# A Minibinder on the Helix-and-Strand Face of a DUF739 Protein

The surface covered by the binder was a largely nonpolar stretch of a DUF739 family protein from Catenibacterium sp., running from helices across loops to strands. The sequence shown may be one domain of that protein. All structures and binding changes described here came from computation, and none was observed experimentally.

Target: MNEEISFDYSSLRGKIIEQFGTIKNFSEKWGHSYNTVSRKLNNKVSFSLQDIKETSKLLNIEPDEVPKYFFNLKVYKNKL

Starting binder: MEEKKKKEEKMFKKFLAAVAKALFHPEDPKEALKSFKEVAKEFKDVTSAEPAKELLEELLKADDLEDIIKKIDNVDWQGLTKDVKEHIKKN

Computed backbone of the complex, before any changes:
């Protein structure tokens, strides 16, 4: 399996749990299915800029914090 | 060597924050445009990533914040971030 650069959502997950208790509660407030939100948090689907704007509003994330929550990279070893 | 890579990464993060500020309801659009272009120029001066340079050239041509918001809304920012980080890693 190829292991590539992916996003580290650990801080975002922590923020969600702190404010909403569960990912499921957060997904309901955001208006998306738990599966859709889980796939985004697991790097299966990207956060769009609109997704980032909407979730930042829900989580009270300031613009200066956006890179920390949505653009923090985790580098994986490449495998052929 | 490592100082250049750290500077490019720092400026890229600063640029991403500027994108978010432009998007998140600026109180003064003319000041927001000026501030965004200053950060975009700083990042353009340090990045070697060609996709980022191309985007920055287009953004620096904009005459108002509305034009910038339209352009940034069409960009795959997480894809660009991966491309920039891969380019920094190689160089």
């Amino acid at each position: 399996m190829n292991e590539e650069i992916s996003f580290d959502y650990s801080s975002l997950r922590g923020k969600i749990i702190e404010q909403f208790g569960t990912i499921k509660n957060f997904s309901e407030k955001w208006g998306h299915s738990y599966n859709t939100v889980s796939r985004k948090l697991n790097n299966k689907v990207s956060f769009s800029l609109q997704d980032i704007k909407e979730t930042s509003k829900l989580l009270n994330i300031e613009p200066d914090e956006v890179p920390k929550y949505f653009f923090n990279l985790k580098v994986y070893k490449n495998k052929l | 060597m490592e100082e250049k890579k750290k500077k490019e990464e720092k400026m890229f993060k600063k640029f991403l924050a500027a994108v978010a500020k432009a998007l998140f309801h600026p109180e003064d659009p003319k000041e927001a445009l000026k501030s965004f272009k200053e950060v975009a120029k700083e990042f353009k001066d340090v990045t070697s990533a060609e996709p980022a340079k191309e985007l920055l050239e287009e953004l620096l041509k904009a005459d108002d914040l509305e034009d910038i918001i339209k352009k940034i809304d069409n960009v795959d920012w997480q894809g660009l971030t991966k491309d920039v980080k891969e380019h920094i890693k190689k160089n």

The 91-residue binder laid its first helix and the following loop against the target's Leu49, Lys53, Pro63, Val66 and Pro67. Its fifth helix reached the target's Ile5, Phe7, Phe71 and Leu73. In each trial, a script mutated the best binder so far, called the parent.

## Trial 1: Ala13, Phe17 and Leu86

With alanine in place of Lys13, phenylalanine in place of Ala17 and leucine in place of Glu86, predicted binding went down. Position 17, in the first helix, traded the target's Pro67 for Pro63 and Asp64, while position 13 stopped grazing Pro67. Leu86 still touched the target's Ile5. The binder's Lys21 lost its salt bridge to the target's Asp64, perhaps crowded by the new ring, though no mutation was isolated.

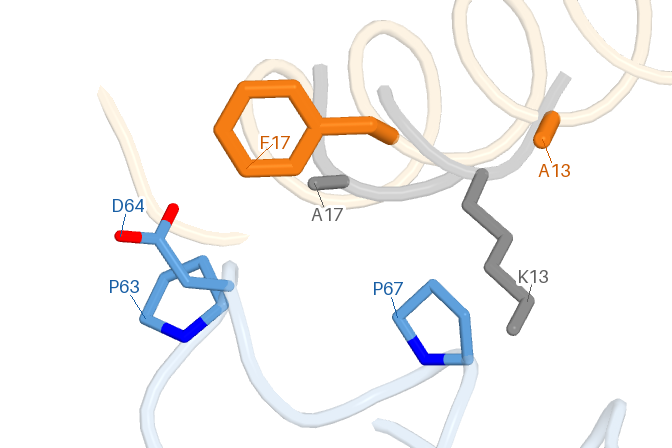
Phenylalanine in place of Ala17 and alanine in place of Lys13 near the target's Pro63, Asp64 and Pro67, with old side chains gray, new ones orange and target residues blue. These views use one predicted model apiece and draw its polar contacts as dashes; the description keeps to bonds found in a majority of the models.

## Trial 2: Asn24

Asparagine in place of Phe24 likely made a poorer binder than the parent. From its loop, the ring had rested against the target's Lys53, Ser56, Pro63 and Val66. The small amide only brushed Pro63, and the Lys21 salt bridge disappeared. This patch seemed to need nonpolar bulk.

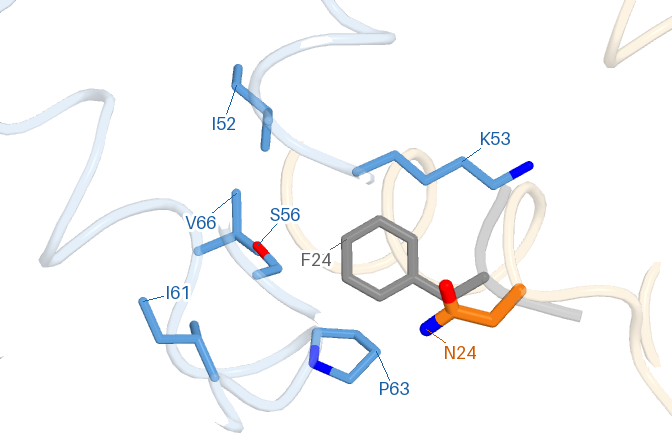
Asparagine in place of Phe24, with the target's Lys53, Ser56, Pro63 and Val66.

## Trial 3: Ala16 and Asp24

Once alanine stood in place of Leu16 and aspartate in place of Phe24, the predicted interaction weakened sharply, and no reliable bound arrangement emerged. Leu16 had met the target's Phe71. Shortening it while putting a charge at the ring's site probably removed two nonpolar supports together.

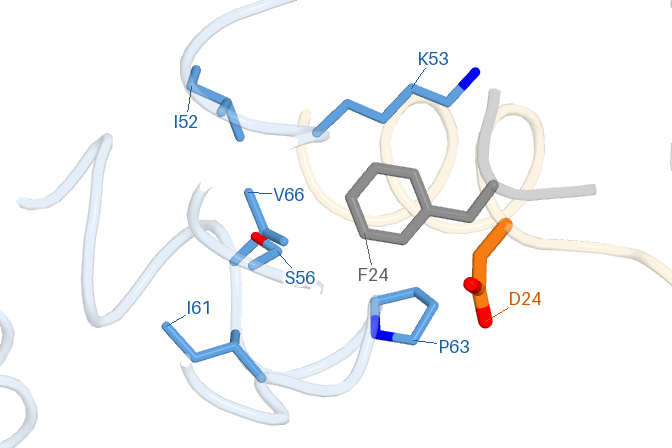
Aspartate in place of Phe24, with the target's Lys53, Ser56, Pro63 and Val66.

## Trial 4: Leu20 and Val24

With leucine in place of Ala20 and valine in place of Phe24, computed binding fell. Leu20 reached the same target residues as alanine, Pro63 and Val66, but Val24 merely skimmed Pro63. The binder's Ala17 also left the target's Pro67. Bulk added to the helix apparently could not replace bulk removed from the loop.

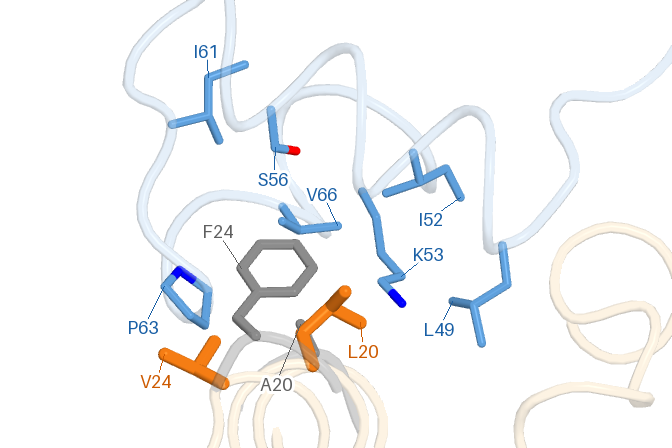
Valine in place of Phe24 and leucine in place of Ala20, near the target's Leu49, Pro63 and Val66.

## Trial 5: Tyr86

Tyrosine in place of Glu86 left a binder likely on par with the parent, which was retained. Glutamate, in the fifth helix, had touched the target's Ile5, whereas tyrosine found no lasting partner. The binder's Gln78 also stopped leaning on the target's Phe47. Neither loss seemed costly.

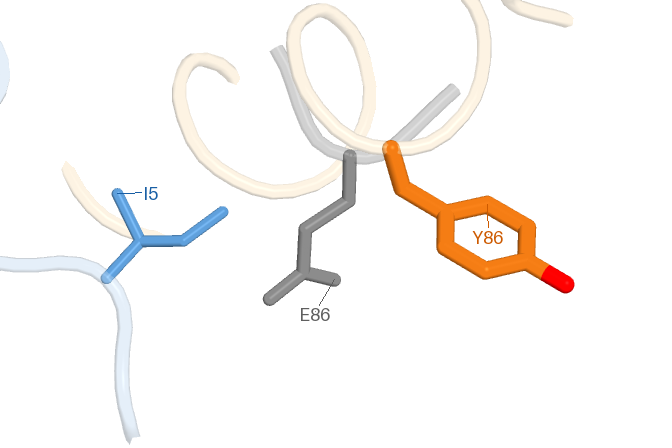
Tyrosine in place of Glu86, beside the target's Ile5.

## Trial 6: His72, Tyr78 and Arg81

Once histidine stood in place of Ile72, tyrosine in place of Gln78 and arginine in place of Thr81, the modelled interaction weakened greatly, leaving the binder's position uncertain. Gln78 had nestled among the target's Phe7, Phe47 and Phe71, hydrogen-bonding to Tyr9 and the backbone of Phe47 and Phe70. Thr81 had met the target's Phe7, Phe71 and Leu73, and Ile72 its Leu49. Larger or more polar groups plausibly fitted these sites badly.

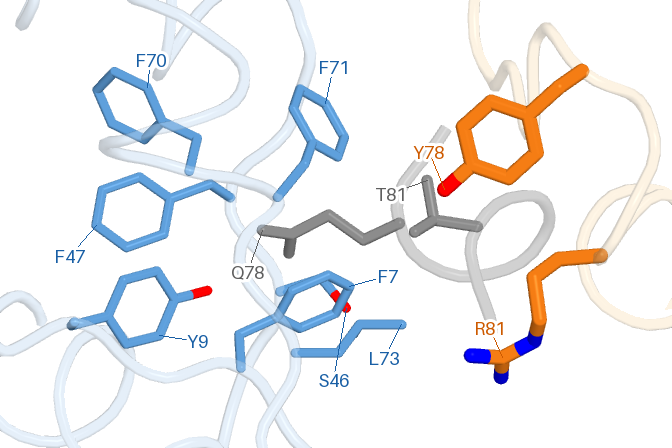
Tyrosine in place of Gln78 and arginine in place of Thr81, laid onto the parent's pose near the target's Phe7, Tyr9 and Phe71.

## Trial 7: Thr20, Ile77 and Val78

With threonine in place of Ala20, isoleucine in place of Trp77 and valine in place of Gln78, predicted binding dropped steeply, and no dependable complex was found. Trp77 had spanned the target's Leu49 and Phe71. Valine could not reproduce glutamine's hydrogen bonds, and all three newcomers were beta-branched, a shape that helices tend to disfavor. Either factor may have contributed.

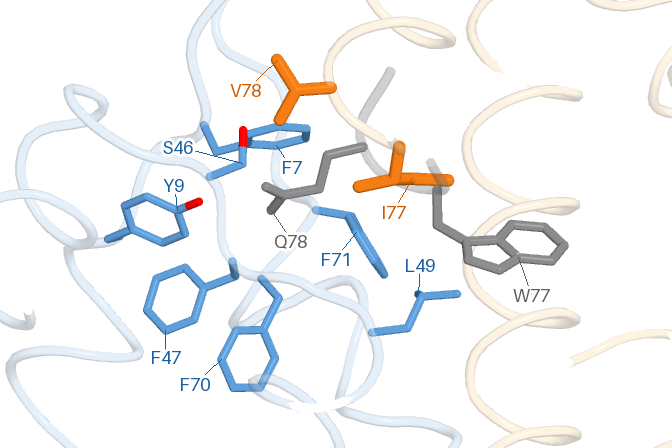
Valine in place of Gln78 and isoleucine in place of Trp77, near the target's Tyr9, Leu49 and Phe71.

## Trial 8: Lys86

Lysine in place of Glu86 likely made a better binder, and this variant became the parent. Both side chains lay against the target's Ile5, so the contacts did not explain the gain. The positive charge may have suited the target's nearby acidic N-terminal segment.

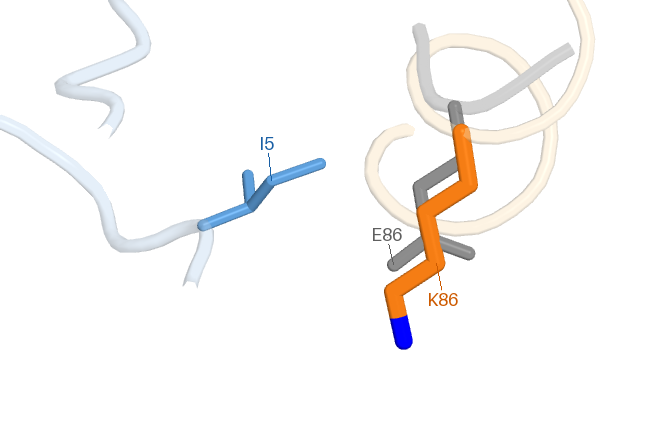
Lysine in place of Glu86, beside the target's Ile5.

## Trial 9: Leu24 and Val80

Once leucine stood in place of Phe24 and valine in place of Leu80, the predicted interaction weakened. Leu24 kept the target's Lys53, Ser56 and Pro63 and added Lys57, but lost Val66. Position 80 had no persistent target contact either way, so any effect there was probably on the binder's own structure.

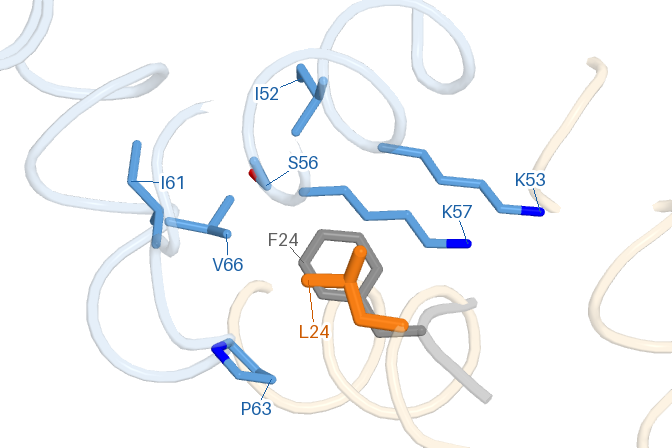
Leucine in place of Phe24, with the target's Lys53, Lys57, Pro63 and Val66.

## Trial 10: Val23, Leu24 and Met77

With valine in place of Leu23, leucine in place of Phe24 and methionine in place of Trp77, computed binding stayed about level, and the parent stood. Val23 lost the target's Leu49 and scarcely reached Lys53, and Leu24 again missed Val66. Met77 preserved contact with the target's Leu49 and Phe71. Leucine was thus tolerable at position 24 in this combination, possibly through compensation.

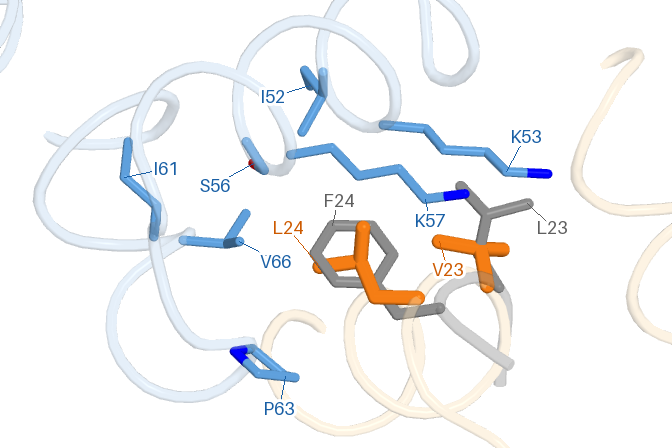
Leucine in place of Phe24 and valine in place of Leu23, near the target's Lys53, Ser56 and Pro63.

## Trial 11: Arg17 and Tyr89

Arginine in place of Ala17, with tyrosine in place of Lys89, gave a likely poorer binder. Arg17 touched the target's Asp64 as well as Pro67, but formed no salt bridge. Lys89, in the fifth helix, had paired with the target's Glu3 while sitting near its like-charged Lys77. Tyrosine gave up that pairing without gaining a steady partner, which may have contributed.

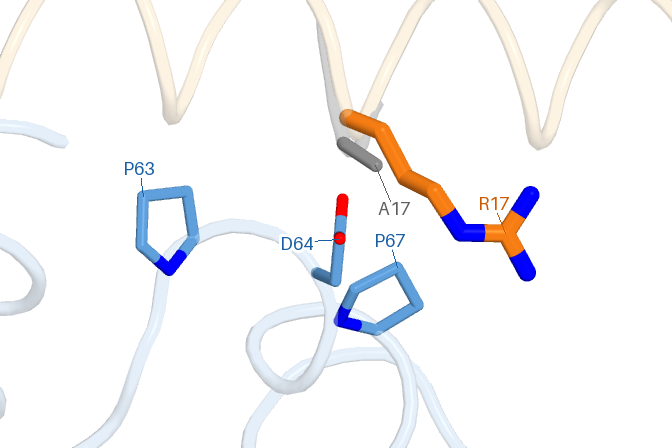
Arginine in place of Ala17, with the target's Pro63, Asp64 and Pro67.

## Trial 12: Pro17 and Thr72

Once proline stood in place of Ala17 and threonine in place of Ile72, the modelled interaction weakened markedly. Pro17 still met the target's Pro67, but proline lacks the amide hydrogen a helix needs. Distortion could explain why the binder's Lys21 lost its salt bridge and Leu23 left the target's Lys53. Thr72, in the fourth helix, also made only faint contact with the target's Leu49.

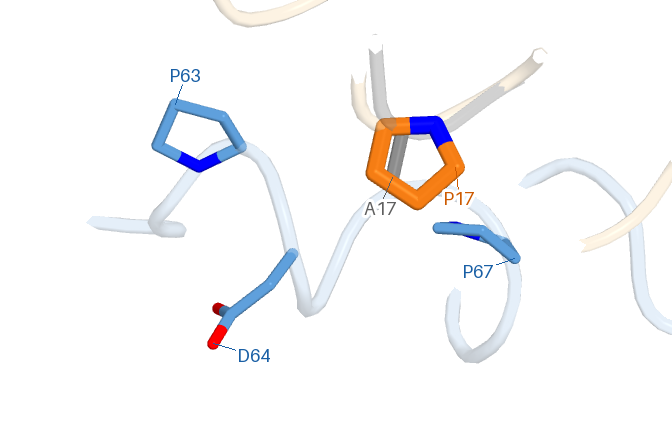
Proline in place of Ala17, with the target's Pro63, Asp64 and Pro67.

## Trial 13: Met20, Ile21 and Gln25

With methionine in place of Ala20, isoleucine in place of Lys21 and glutamine in place of His25, predicted binding declined. Met20 extended to the target's Leu49, but the binder's Val19 lost that residue and Phe24 lost the target's Val66, suggesting crowding. Ile21 could not pair with the target's Asp64, and Gln25 gave up a glancing contact with its Lys53.

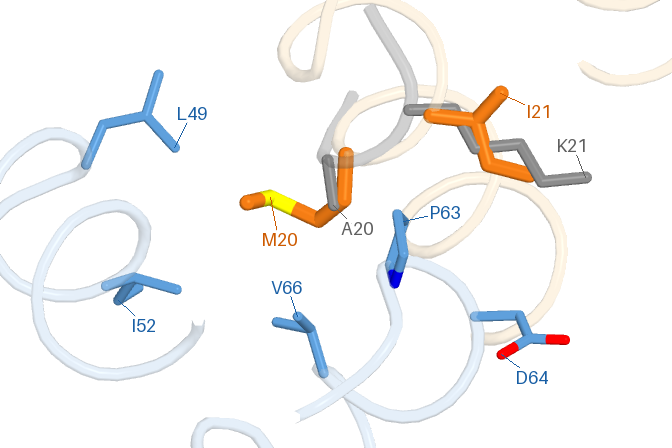
Methionine in place of Ala20 and isoleucine in place of Lys21, near the target's Leu49, Pro63, Asp64 and Val66.

## Trial 14: His17

Histidine in place of Ala17 likely made a much poorer binder. It kept the target's Pro67, touched Asp64 and hydrogen-bonded to that residue's backbone. These added contacts did not explain the decline, although shielding a polar ring from water can cost more than one hydrogen bond repays.

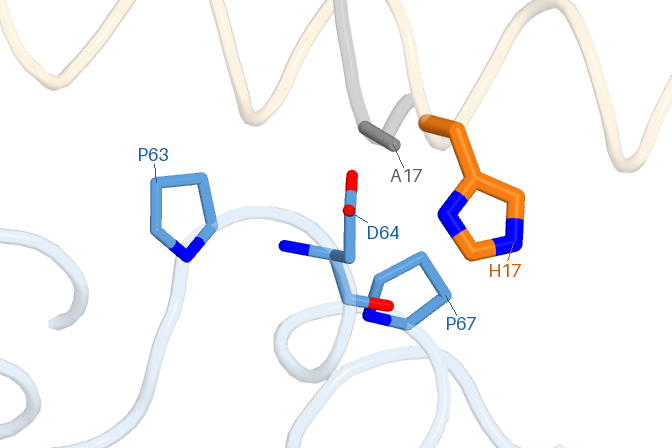
Histidine in place of Ala17, with the target's Pro63, Asp64 and Pro67.

## Trial 15: Ile17 and Ile89

Once isoleucine stood in place of both Ala17 and Lys89, the predicted interaction strengthened, and both mutations were carried forward. Ile17 covered the target's Asp64 and Pro67, and the binder's Lys13 settled against Pro67 too. Ile89 exchanged the Glu3 salt bridge for contact with the target's Val75, removing the like-charge encounter as well. Compact nonpolar groups appeared to suit these sites, though their shares could not be separated.

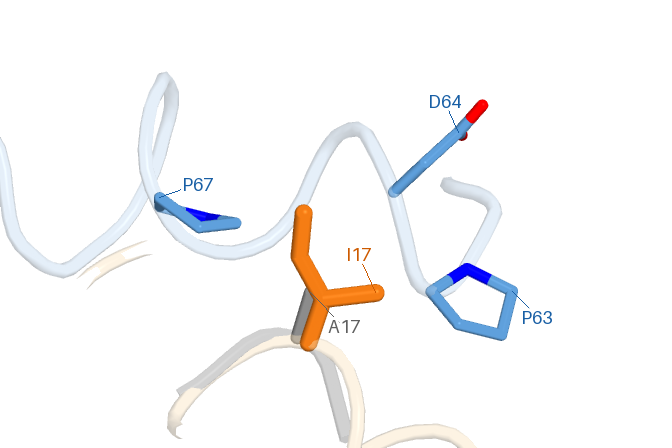
Isoleucine in place of Ala17, with the target's Pro63, Asp64 and Pro67.

## Trial 16: Thr78

With threonine in place of Gln78, computed binding went down. The shorter side chain touched only the target's Phe7 and lost all of glutamine's hydrogen bonds. The binder's Lys82 also left Phe7, while Lys85 and Lys86 left the target's Ile5. Glutamine's long amide seemed to anchor the fifth helix.

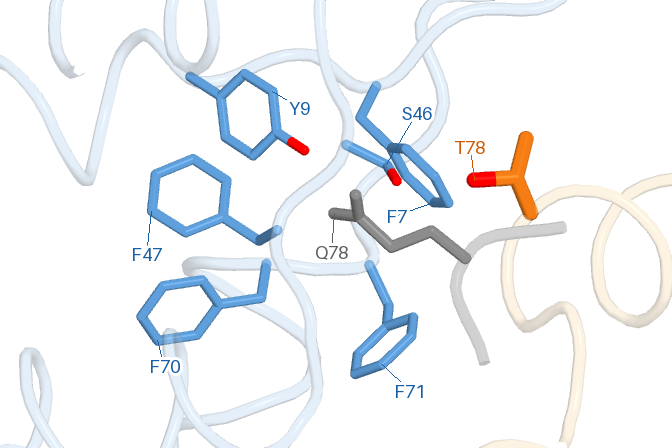
Threonine in place of Gln78, with the target's Phe7, Tyr9, Phe47 and Phe70.

## Trial 17: Gln23 and Tyr85

Glutamine in place of Leu23, with tyrosine in place of Lys85, likely matched the parent, and neither was kept. Gln23 retained the target's Leu49 and Lys53, suggesting that a polar side chain could serve there. Tyr85 held the target's Leu73 but released Ile5.

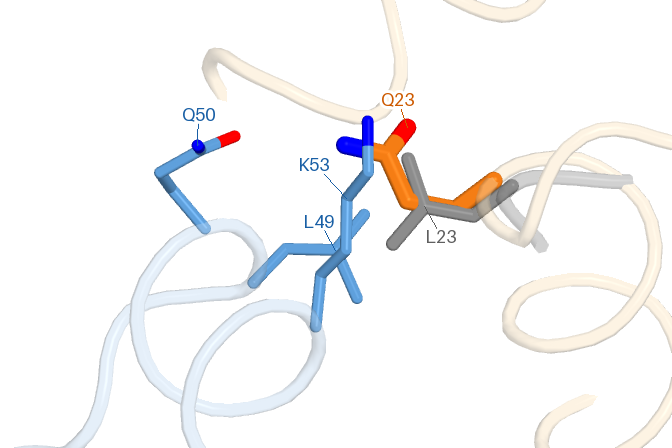
Glutamine in place of Leu23, with the target's Leu49, Gln50 and Lys53.

## Trial 18: Ser1, Glu67 and Met77

Once serine stood in place of Met1, glutamate in place of Asp67 and methionine in place of Trp77, the predicted interaction strengthened, and all three were kept. Positions 1 and 67 lacked stable target contacts, and Met77 met the target's Leu49 and Phe71 as tryptophan had. The contacts therefore left the gain unexplained. Methionine's flexibility or glutamate's greater helix preference may have helped.

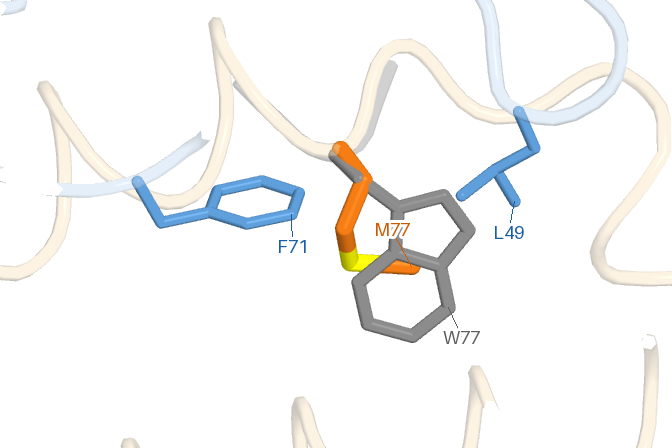
Methionine in place of Trp77, with the target's Leu49 and Phe71.

## The resulting design

The best design came from trial 18 and carried Ser1, Ile17, Glu67, Met77, Lys86 and Ile89. It was predicted to bind far better than the starting binder, with a confidently modelled interface.

Final binder: SEEKKKKEEKMFKKFLIAVAKALFHPEDPKEALKSFKEVAKEFKDVTSAEPAKELLEELLKADDLEEIIKKIDNVDMQGLTKDVKKHIIKN

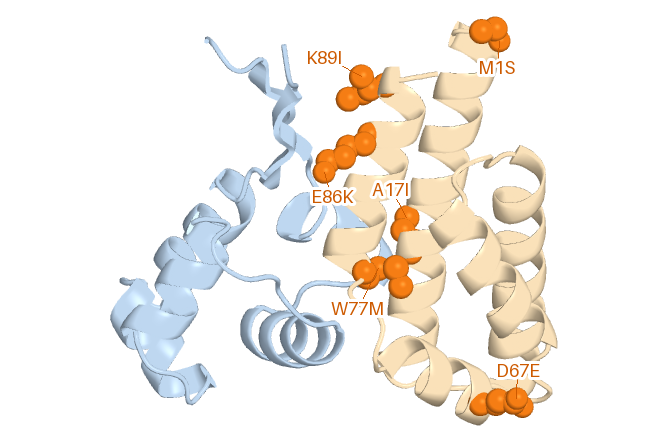
The whole final complex, with the target pale blue, the binder pale orange and side chains that differ from the start as orange spheres.

## What the target wanted from a binder

The predictions favored two anchors on the binder: phenylalanine at position 24, over the target's Pro63 and Val66, and glutamine at 78, hydrogen-bonding among its aromatic residues. Around them, the favored design kept alanine at 20, threonine at 81 and nonpolar side chains at 16, 72 and 77 against the target's Leu49 and Phe71. Most evidence for these supporting positions came from combined mutations.

Toward the edges, the predictions favored lysine at 86 and isoleucines at 17 and 89, the latter tested as a pair. Positions 23 and 85 appeared more permissive. They argued against small or polar residues at 24, shortening 78, and histidine at 17. Less directly, they disfavored proline at 17 and extra bulk at 20.